# Fitting an antibody to a RapZ C-terminal domain

A tryptophan sits on a loop of this target, just past a glutamate and a pair of glycines, offering a broad aromatic surface to a binder. The target is a RapZ C-terminal domain-containing protein from Corynebacterium, possibly just one domain of it, and the binder is an antibody Fv. All the structures and binding outcomes described here came from computer prediction, not from measurement.

Target sequence: MKISIYSCNEKMAAFMRGEMVCLDVRGLPDPSPTCQDLFGTDPRVWDAMVTEDSRLVVGRAITAVSWALVHKTLCVFCEGGWQRSVAIAEKAAEMLRGLDDSGFLEVDVTHMEAKK

Starting design: VH: EVQLQESGPSLVKPSQTLSLTCSVTGDTNKYPIWSWIRKFPGNKLEYMGYILYDDKTAYHPSLKSRISITRDTSKNQHYLQLSSVTTEDTATYYCANDPGEYWGEGTLVTVSA VL: DIVLTQSPATLSVTPGDSVSLSCRASQSVRSSLHWYQQKSHESPRLLIKYAKVRLSGIPSRFSGSGSGTDFTLSINSVETEDFGMYFCQQSSSLIDTFGGGTKLEIK

HC and LC mark the antibody's heavy and light chains, numbered sequentially along each chain rather than by an antibody scheme.

In the starting model, the LC met the target loop holding Glu79, Gly80 and Trp82. The HC lay mostly against a helical stretch carrying target Lys11, Met12, Phe15 and Glu19, and also reached the target's tail. Each design below made one change to the running best, which at first was the starting design.

## HC Tyr31 to Phe

Changing HC Tyr31 to Phe was predicted to leave affinity about where it was. The tyrosine, in CDR-H1, had rested against target Lys116, while the phenylalanine found no lasting partner. That contact with the very end of the target chain apparently contributed little. The change was not kept.

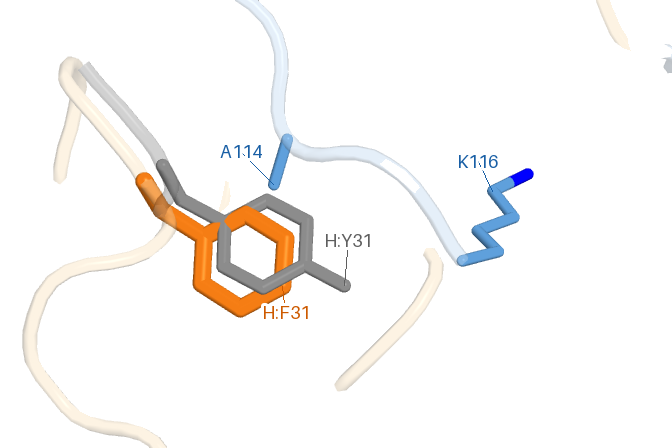
HC Tyr31 to Phe near target Ala114 and Lys116, with the old side chain in gray, the new one in orange and target residues in blue. Here and below, any dashes link polar atoms that lie close in one sampled model; the description keeps to bonds found in a majority of the models.

## HC Leu52 to Tyr

The outcome of HC Leu52 to Tyr was a large loss of predicted binding. In CDR-H2, the leucine had nestled against target Met12 and Phe15, but the tyrosine held only Met12. Contacts shifted elsewhere too: HC Lys30 reached target Lys115 and LC Ser31 hydrogen-bonded to target Glu79, while the LC lost packing on target Glu79 and Asp37. A polar hydroxyl may be hard to accommodate on this greasy patch. Leucine stayed.

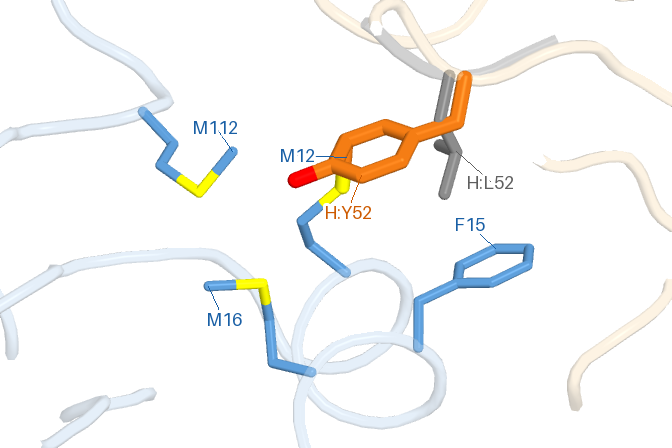
HC Leu52 to Tyr beside target Met12, Phe15, Met16 and Met112.

## LC Tyr50 to Ser

LC Tyr50 to Ser, compared with the running best, was predicted to reduce affinity sharply. This CDR-L2 tyrosine had lain across target Glu79, Gly80 and Trp82. With serine, the complex could not be modelled with confidence, so there were no reliable new contacts to read. Losing the ring probably removed a major support for the LC, and the change was dropped.

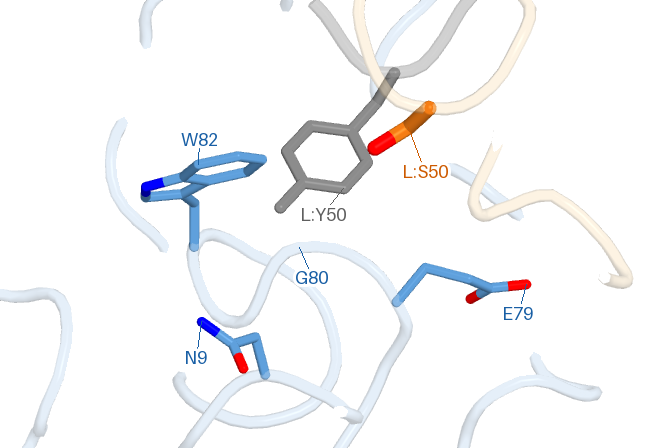
LC Tyr50 to Ser with target Asn9, Glu79, Gly80 and Trp82.

## HC Glu101 to Gln

With HC Glu101 changed to Gln, the antibody was expected to bind much as before. The CDR-H3 glutamate had only grazed target Lys116, and the glutamine made no consistent contact. Opposite charges attract, but such a loose pairing seemed to offer little to lose. The running best stood.

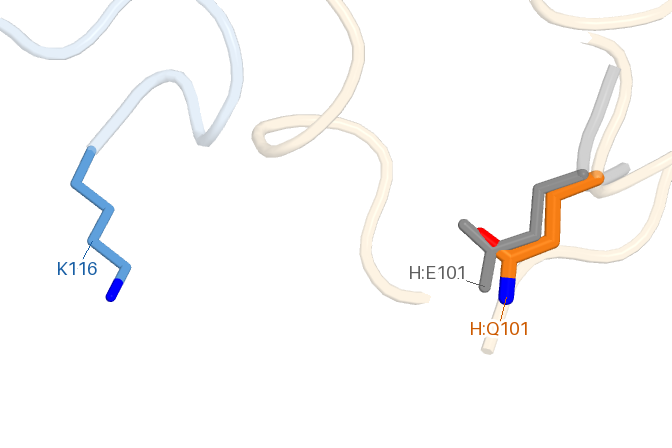
HC Glu101 to Gln near target Lys116.

## LC Leu94 to Glu

The predicted effect of LC Leu94 to Glu was strongly unfavorable for binding. The CDR-L3 leucine had packed against target Phe15, whereas the glutamate left that ring and merely brushed target Lys11. LC Arg30 also lost its packing on target Glu79. A carboxylate is costly to take out of water, and a glancing approach to a lysine was probably poor payment for the lost hydrophobic contact. Leucine was retained.

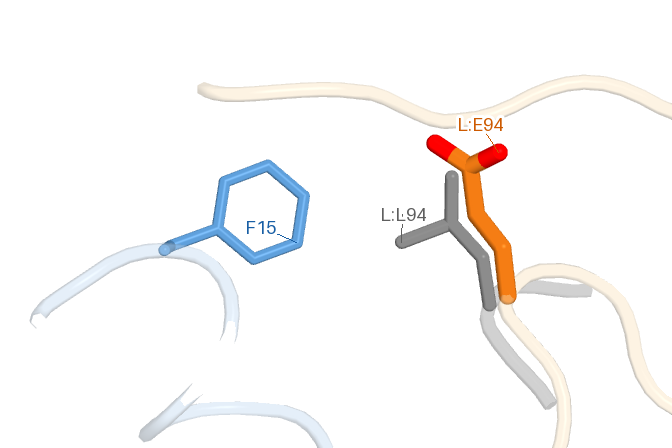
LC Leu94 to Glu beside target Phe15.

## LC Val53 to Lys

Changing LC Val53 to Lys left predicted affinity essentially as it was. The CDR-L2 valine had touched target Asp37 and Trp82. Lysine kept the tryptophan contact, plausibly through its hydrocarbon stem, but formed no salt bridge with the aspartate. Having an acid nearby did not guarantee an ion pair. The change was not adopted.

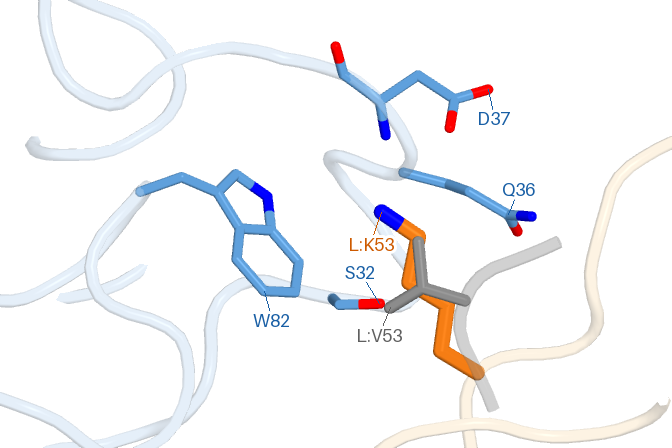
LC Val53 to Lys among target Ser32, Gln36, Asp37 and Trp82.

## LC Val53 to Asn

The outcome of LC Val53 to Asn was no real change in modelled binding. Asparagine likewise stayed against target Trp82 and let go of Asp37, while neighboring LC Lys52 gained a salt bridge with target Asp30. With hydrophobic, charged and polar side chains all faring alike, this position looked permissive. Valine remained.

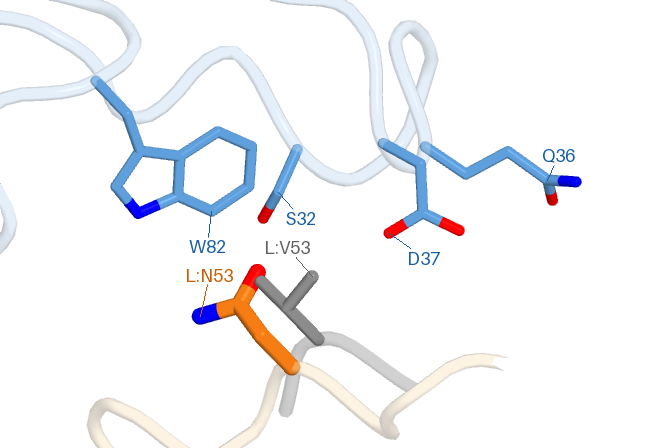
LC Val53 to Asn among target Ser32, Gln36, Asp37 and Trp82.

## HC Asp54 to Lys

HC Asp54 to Lys was predicted to enhance affinity over the running best. The CDR-H2 aspartate had sat close to target Glu19, putting like charges together. Lysine formed a salt bridge with that glutamate, which HC Lys56 had already engaged. Next door, HC Tyr53 gained packing on target Met16, though LC Val53 slipped off target Asp37.

Turning a repulsion into an attraction is the likeliest explanation, since one substitution both removed a penalty and added an interaction. This design became the running best, and HC Lys54 was carried forward.

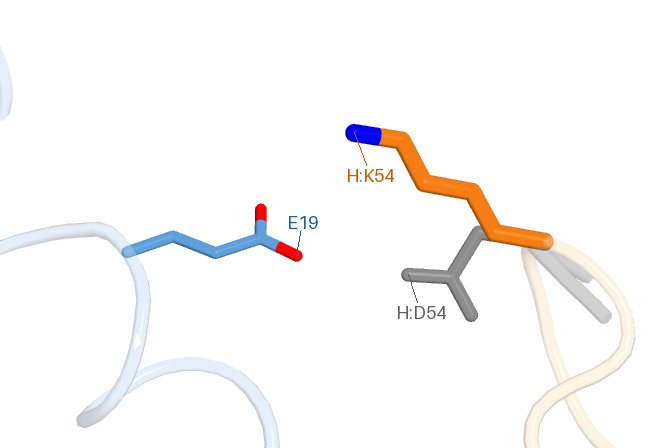
HC Asp54 to Lys beside target Glu19.

## HC Leu52 to Phe

With HC Leu52 changed to Phe, the antibody was expected to bind no differently. The ring kept leucine's contacts with target Met12 and Phe15 and extended to Met16 and Met112. Its neighbors rearranged: HC Ile33 moved from target Lys11 to Met12, HC Tyr53 lost Met12, and HC Pro32 lost target Glu113. These gains and losses may have cancelled.

A ring could evidently fit here, which points to the hydroxyl as tyrosine's problem, although that design lacked HC Lys54. Leucine stayed.

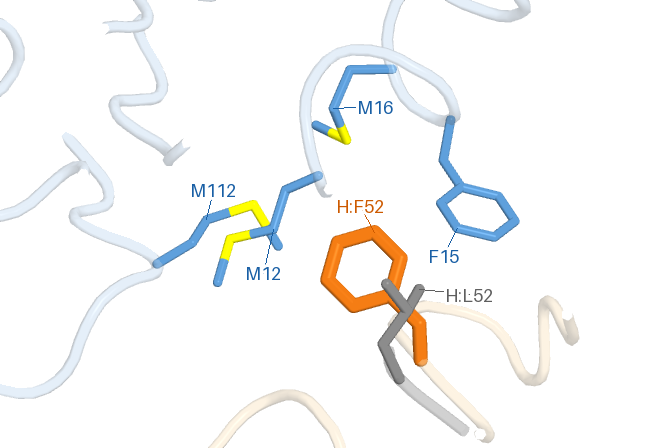
HC Leu52 to Phe beside target Met12, Phe15, Met16 and Met112.

## HC Tyr31 to Phe, alongside HC Lys54

The predicted effect of HC Tyr31 to Phe on this running best was neutral. The tyrosine now only skimmed target Lys116, and phenylalanine again had no stable contact. Across the interface, LC Arg30 stopped packing against target Arg26. The hydroxyl seemed dispensable in both backgrounds, but removing it earned nothing, so the change was set aside.

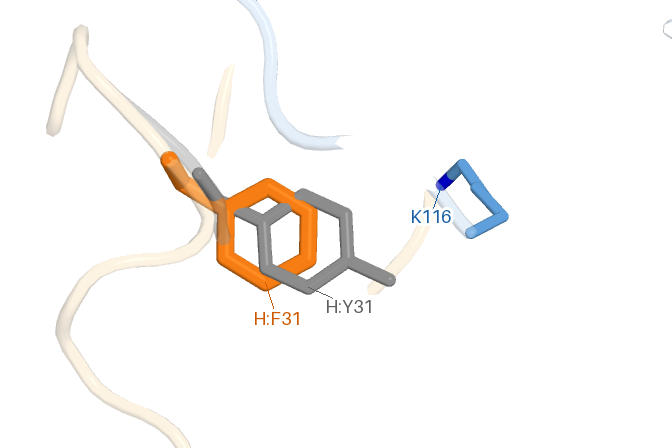
HC Tyr31 to Phe near target Lys116.

## LC Arg30 to Asn

Changing LC Arg30 to Asn made little difference to predicted affinity. The CDR-L1 arginine had been in a mixed setting, packed against both target Glu79 and the like-charged Arg26. Asparagine escaped the repulsion but hardly reached Glu79, which may have been an even trade.

Other contacts shuffled as well. LC Ser31 gained a backbone hydrogen bond to target Glu79 and HC Tyr31 reached target Met112, while LC Ser32 lost its hydrogen bond to target Glu10 and HC Pro32 left target Met12 and Glu113. Arginine was kept.

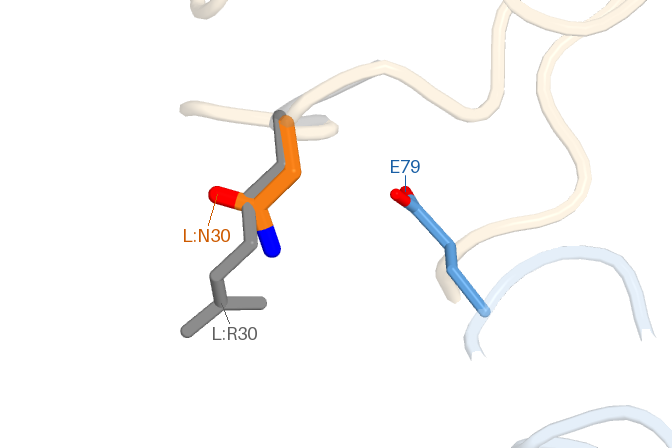
LC Arg30 to Asn near target Glu79, with the old binder laid onto the new pose.

## LC Ser31 to Lys

The outcome of LC Ser31 to Lys was no appreciable change in computed binding. This CDR-L1 serine had just touched target Glu79. The longer lysine packed against Glu79 and Asp30 and made a salt bridge with Asp30, but it also approached target Arg84. That repulsion may have offset the new attraction. The running best was unchanged.

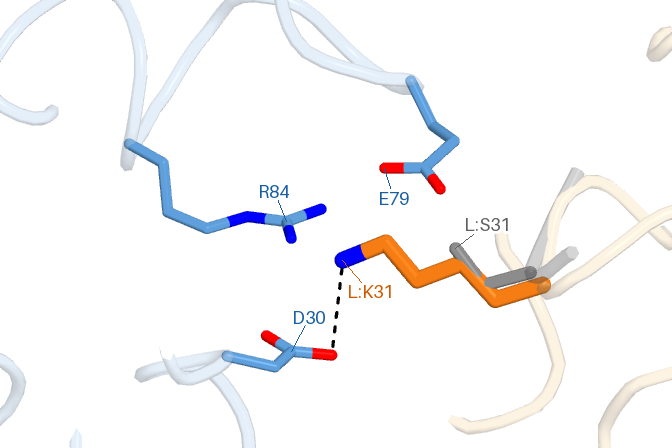
LC Ser31 to Lys among target Asp30, Glu79 and Arg84.

## LC Arg30 to Trp

LC Arg30 to Trp, set against the running best, was predicted to reduce affinity. Tryptophan gave up arginine's packing on target Arg26 and Glu79, keeping only a faint touch on the latter. Asparagine had done the same without penalty, so the contacts alone do not explain the loss. A bulky, rigid ring may simply suit this charged surface poorly. The change was dropped.

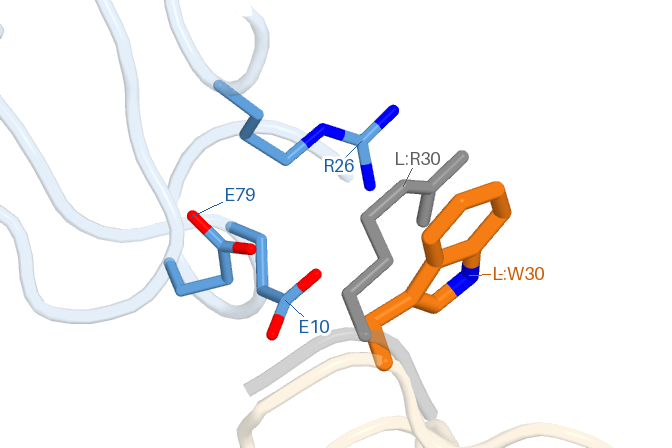
LC Arg30 to Trp near target Glu10, Arg26 and Glu79.

## LC Tyr50 to Leu

With LC Tyr50 changed to Leu, the antibody was expected to bind worse. Leucine still reached target Glu79 and Trp82 but lost Gly80. Glycine has no side chain, so a flat ring can lie close against its backbone in a way that a branched group may not. Taken with the larger loss for serine, this suggested that hydrophobic bulk did only part of tyrosine's job. Tyrosine stayed.

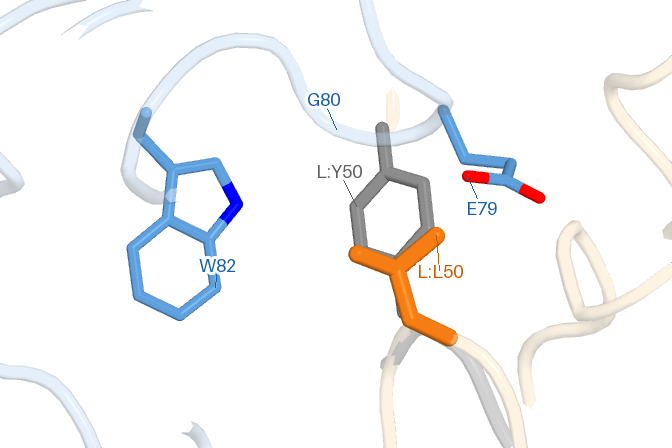
LC Tyr50 to Leu beside target Glu79, Gly80 and Trp82.

## HC Ile33 to Tyr

The predicted effect of HC Ile33 to Tyr was unfavorable for binding. The CDR-H1 isoleucine had packed against target Lys11, while tyrosine settled on Met12 instead. A new backbone hydrogen bond from LC Ser31 to target Glu79 did not make up the difference. The larger side chain may have fitted poorly beside Lys11, which the starting model showed held by salt bridges from HC Asp98 and LC Asp96. Isoleucine was retained.

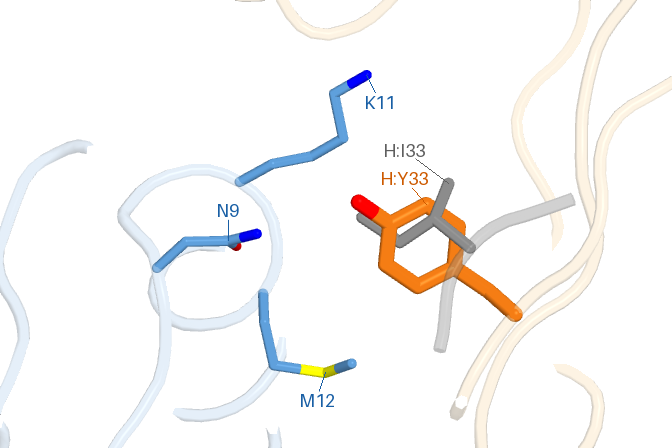
HC Ile33 to Tyr near target Asn9, Lys11 and Met12.

## LC Ser92 to Lys

Changing LC Ser92 to Lys improved predicted affinity. The CDR-L3 serine had grazed target Glu10, yet the lysine made no persistent contact with the target. The visible differences lay in CDR-H1, where HC Asn29 replaced HC Lys30 against target Ala114, HC Tyr31 gained target Thr110 and Met112, and HC Pro32 left target Met12 and Glu113.

The local contacts do not account for the gain. Longer-range attraction to target Glu10 or a small shift in docking could have contributed, but both are guesses. This design became the running best, keeping LC Lys92.

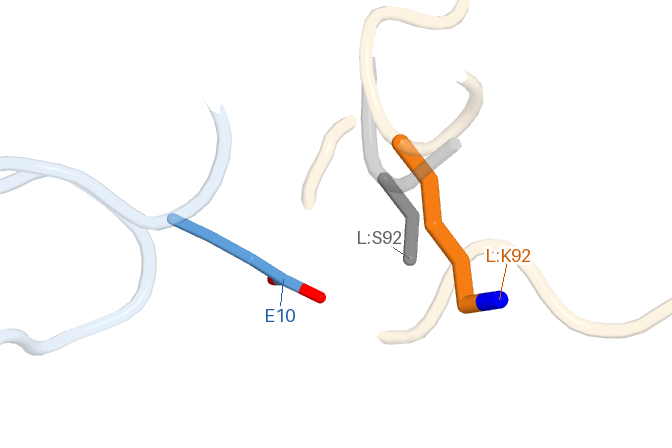
LC Ser92 to Lys near target Glu10.

## HC Tyr50 to Phe

The outcome of HC Tyr50 to Phe was a loss of predicted binding. In CDR-H2, phenylalanine packed against target Lys11 and Phe15 just as tyrosine had. Further along the loop, however, HC Tyr53 lost target Met12 and HC Lys54 lost its packing against target Glu19. The hydroxyl may have helped position the loop, although no hydrogen bond from it to the target was seen. The change was not kept.

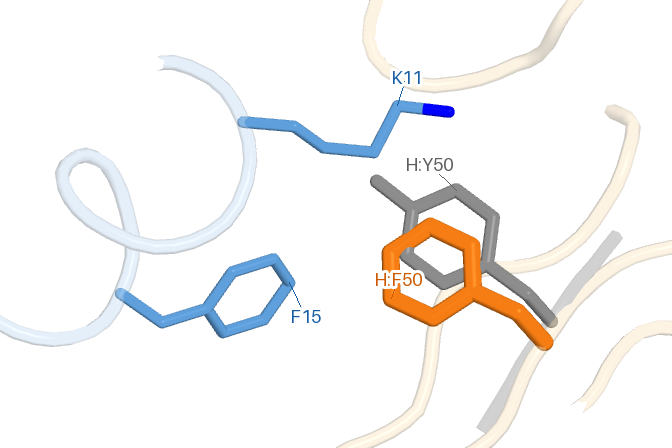
HC Tyr50 to Phe beside target Lys11 and Phe15.

## The best design

The best design overall combined HC Asp54 to Lys with LC Ser92 to Lys. It was predicted to bind far better than the start, and its interface was modelled with confidence.

Final sequence: VH: EVQLQESGPSLVKPSQTLSLTCSVTGDTNKYPIWSWIRKFPGNKLEYMGYILYKDKTAYHPSLKSRISITRDTSKNQHYLQLSSVTTEDTATYYCANDPGEYWGEGTLVTVSA VL: DIVLTQSPATLSVTPGDSVSLSCRASQSVRSSLHWYQQKSHESPRLLIKYAKVRLSGIPSRFSGSGSGTDFTLSINSVETEDFGMYFCQQSKSLIDTFGGGTKLEIK

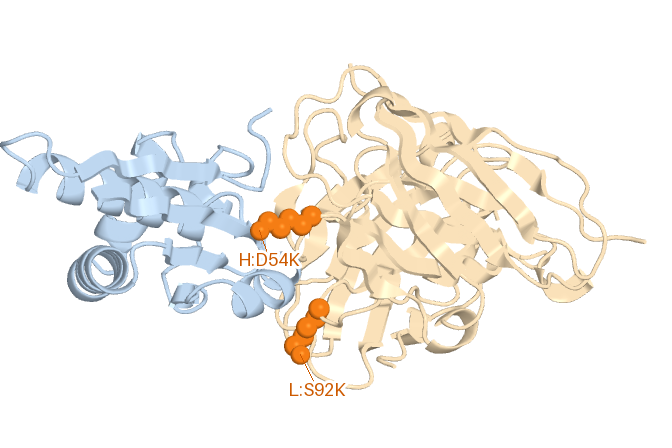
The whole final complex, with the target in pale blue, the binder in pale orange and the side chains that differ from the start as orange spheres.

## What this target wants from a binder

The predictions favor hydrophobic cover for target Met12 and Phe15. That means leucine or phenylalanine at HC 52 rather than tyrosine, and leucine at LC 94 rather than an acid. Beside target Lys11, they favor isoleucine over tyrosine at HC 33, and tyrosine over phenylalanine at HC 50. On the other side of the site, the target loop of Glu79, Gly80 and Trp82 was best served by the flat ring of LC Tyr50, with leucine a poorer substitute and serine a far poorer one.

Charge should match its surroundings. The models favor lysine over aspartate at HC 54, joining HC Lys56 at target Glu19. HC Asp98 and LC Asp96 paired with target Lys11 in both the starting and final models, though neither was varied. Lysine is also favored at LC 92, for reasons that remain unclear.

HC 31, HC 101 and LC 53 tolerated the substitutions tried without predicted benefit. So did LC 31, where a new salt bridge came with a like-charged neighbor, while LC 30 accepted asparagine but not tryptophan. Overall, the predictions favor preserving the hydrophobic and aromatic contacts, keeping acids away from target Phe15 and Glu19, and avoiding added bulk that finds nothing to rest against.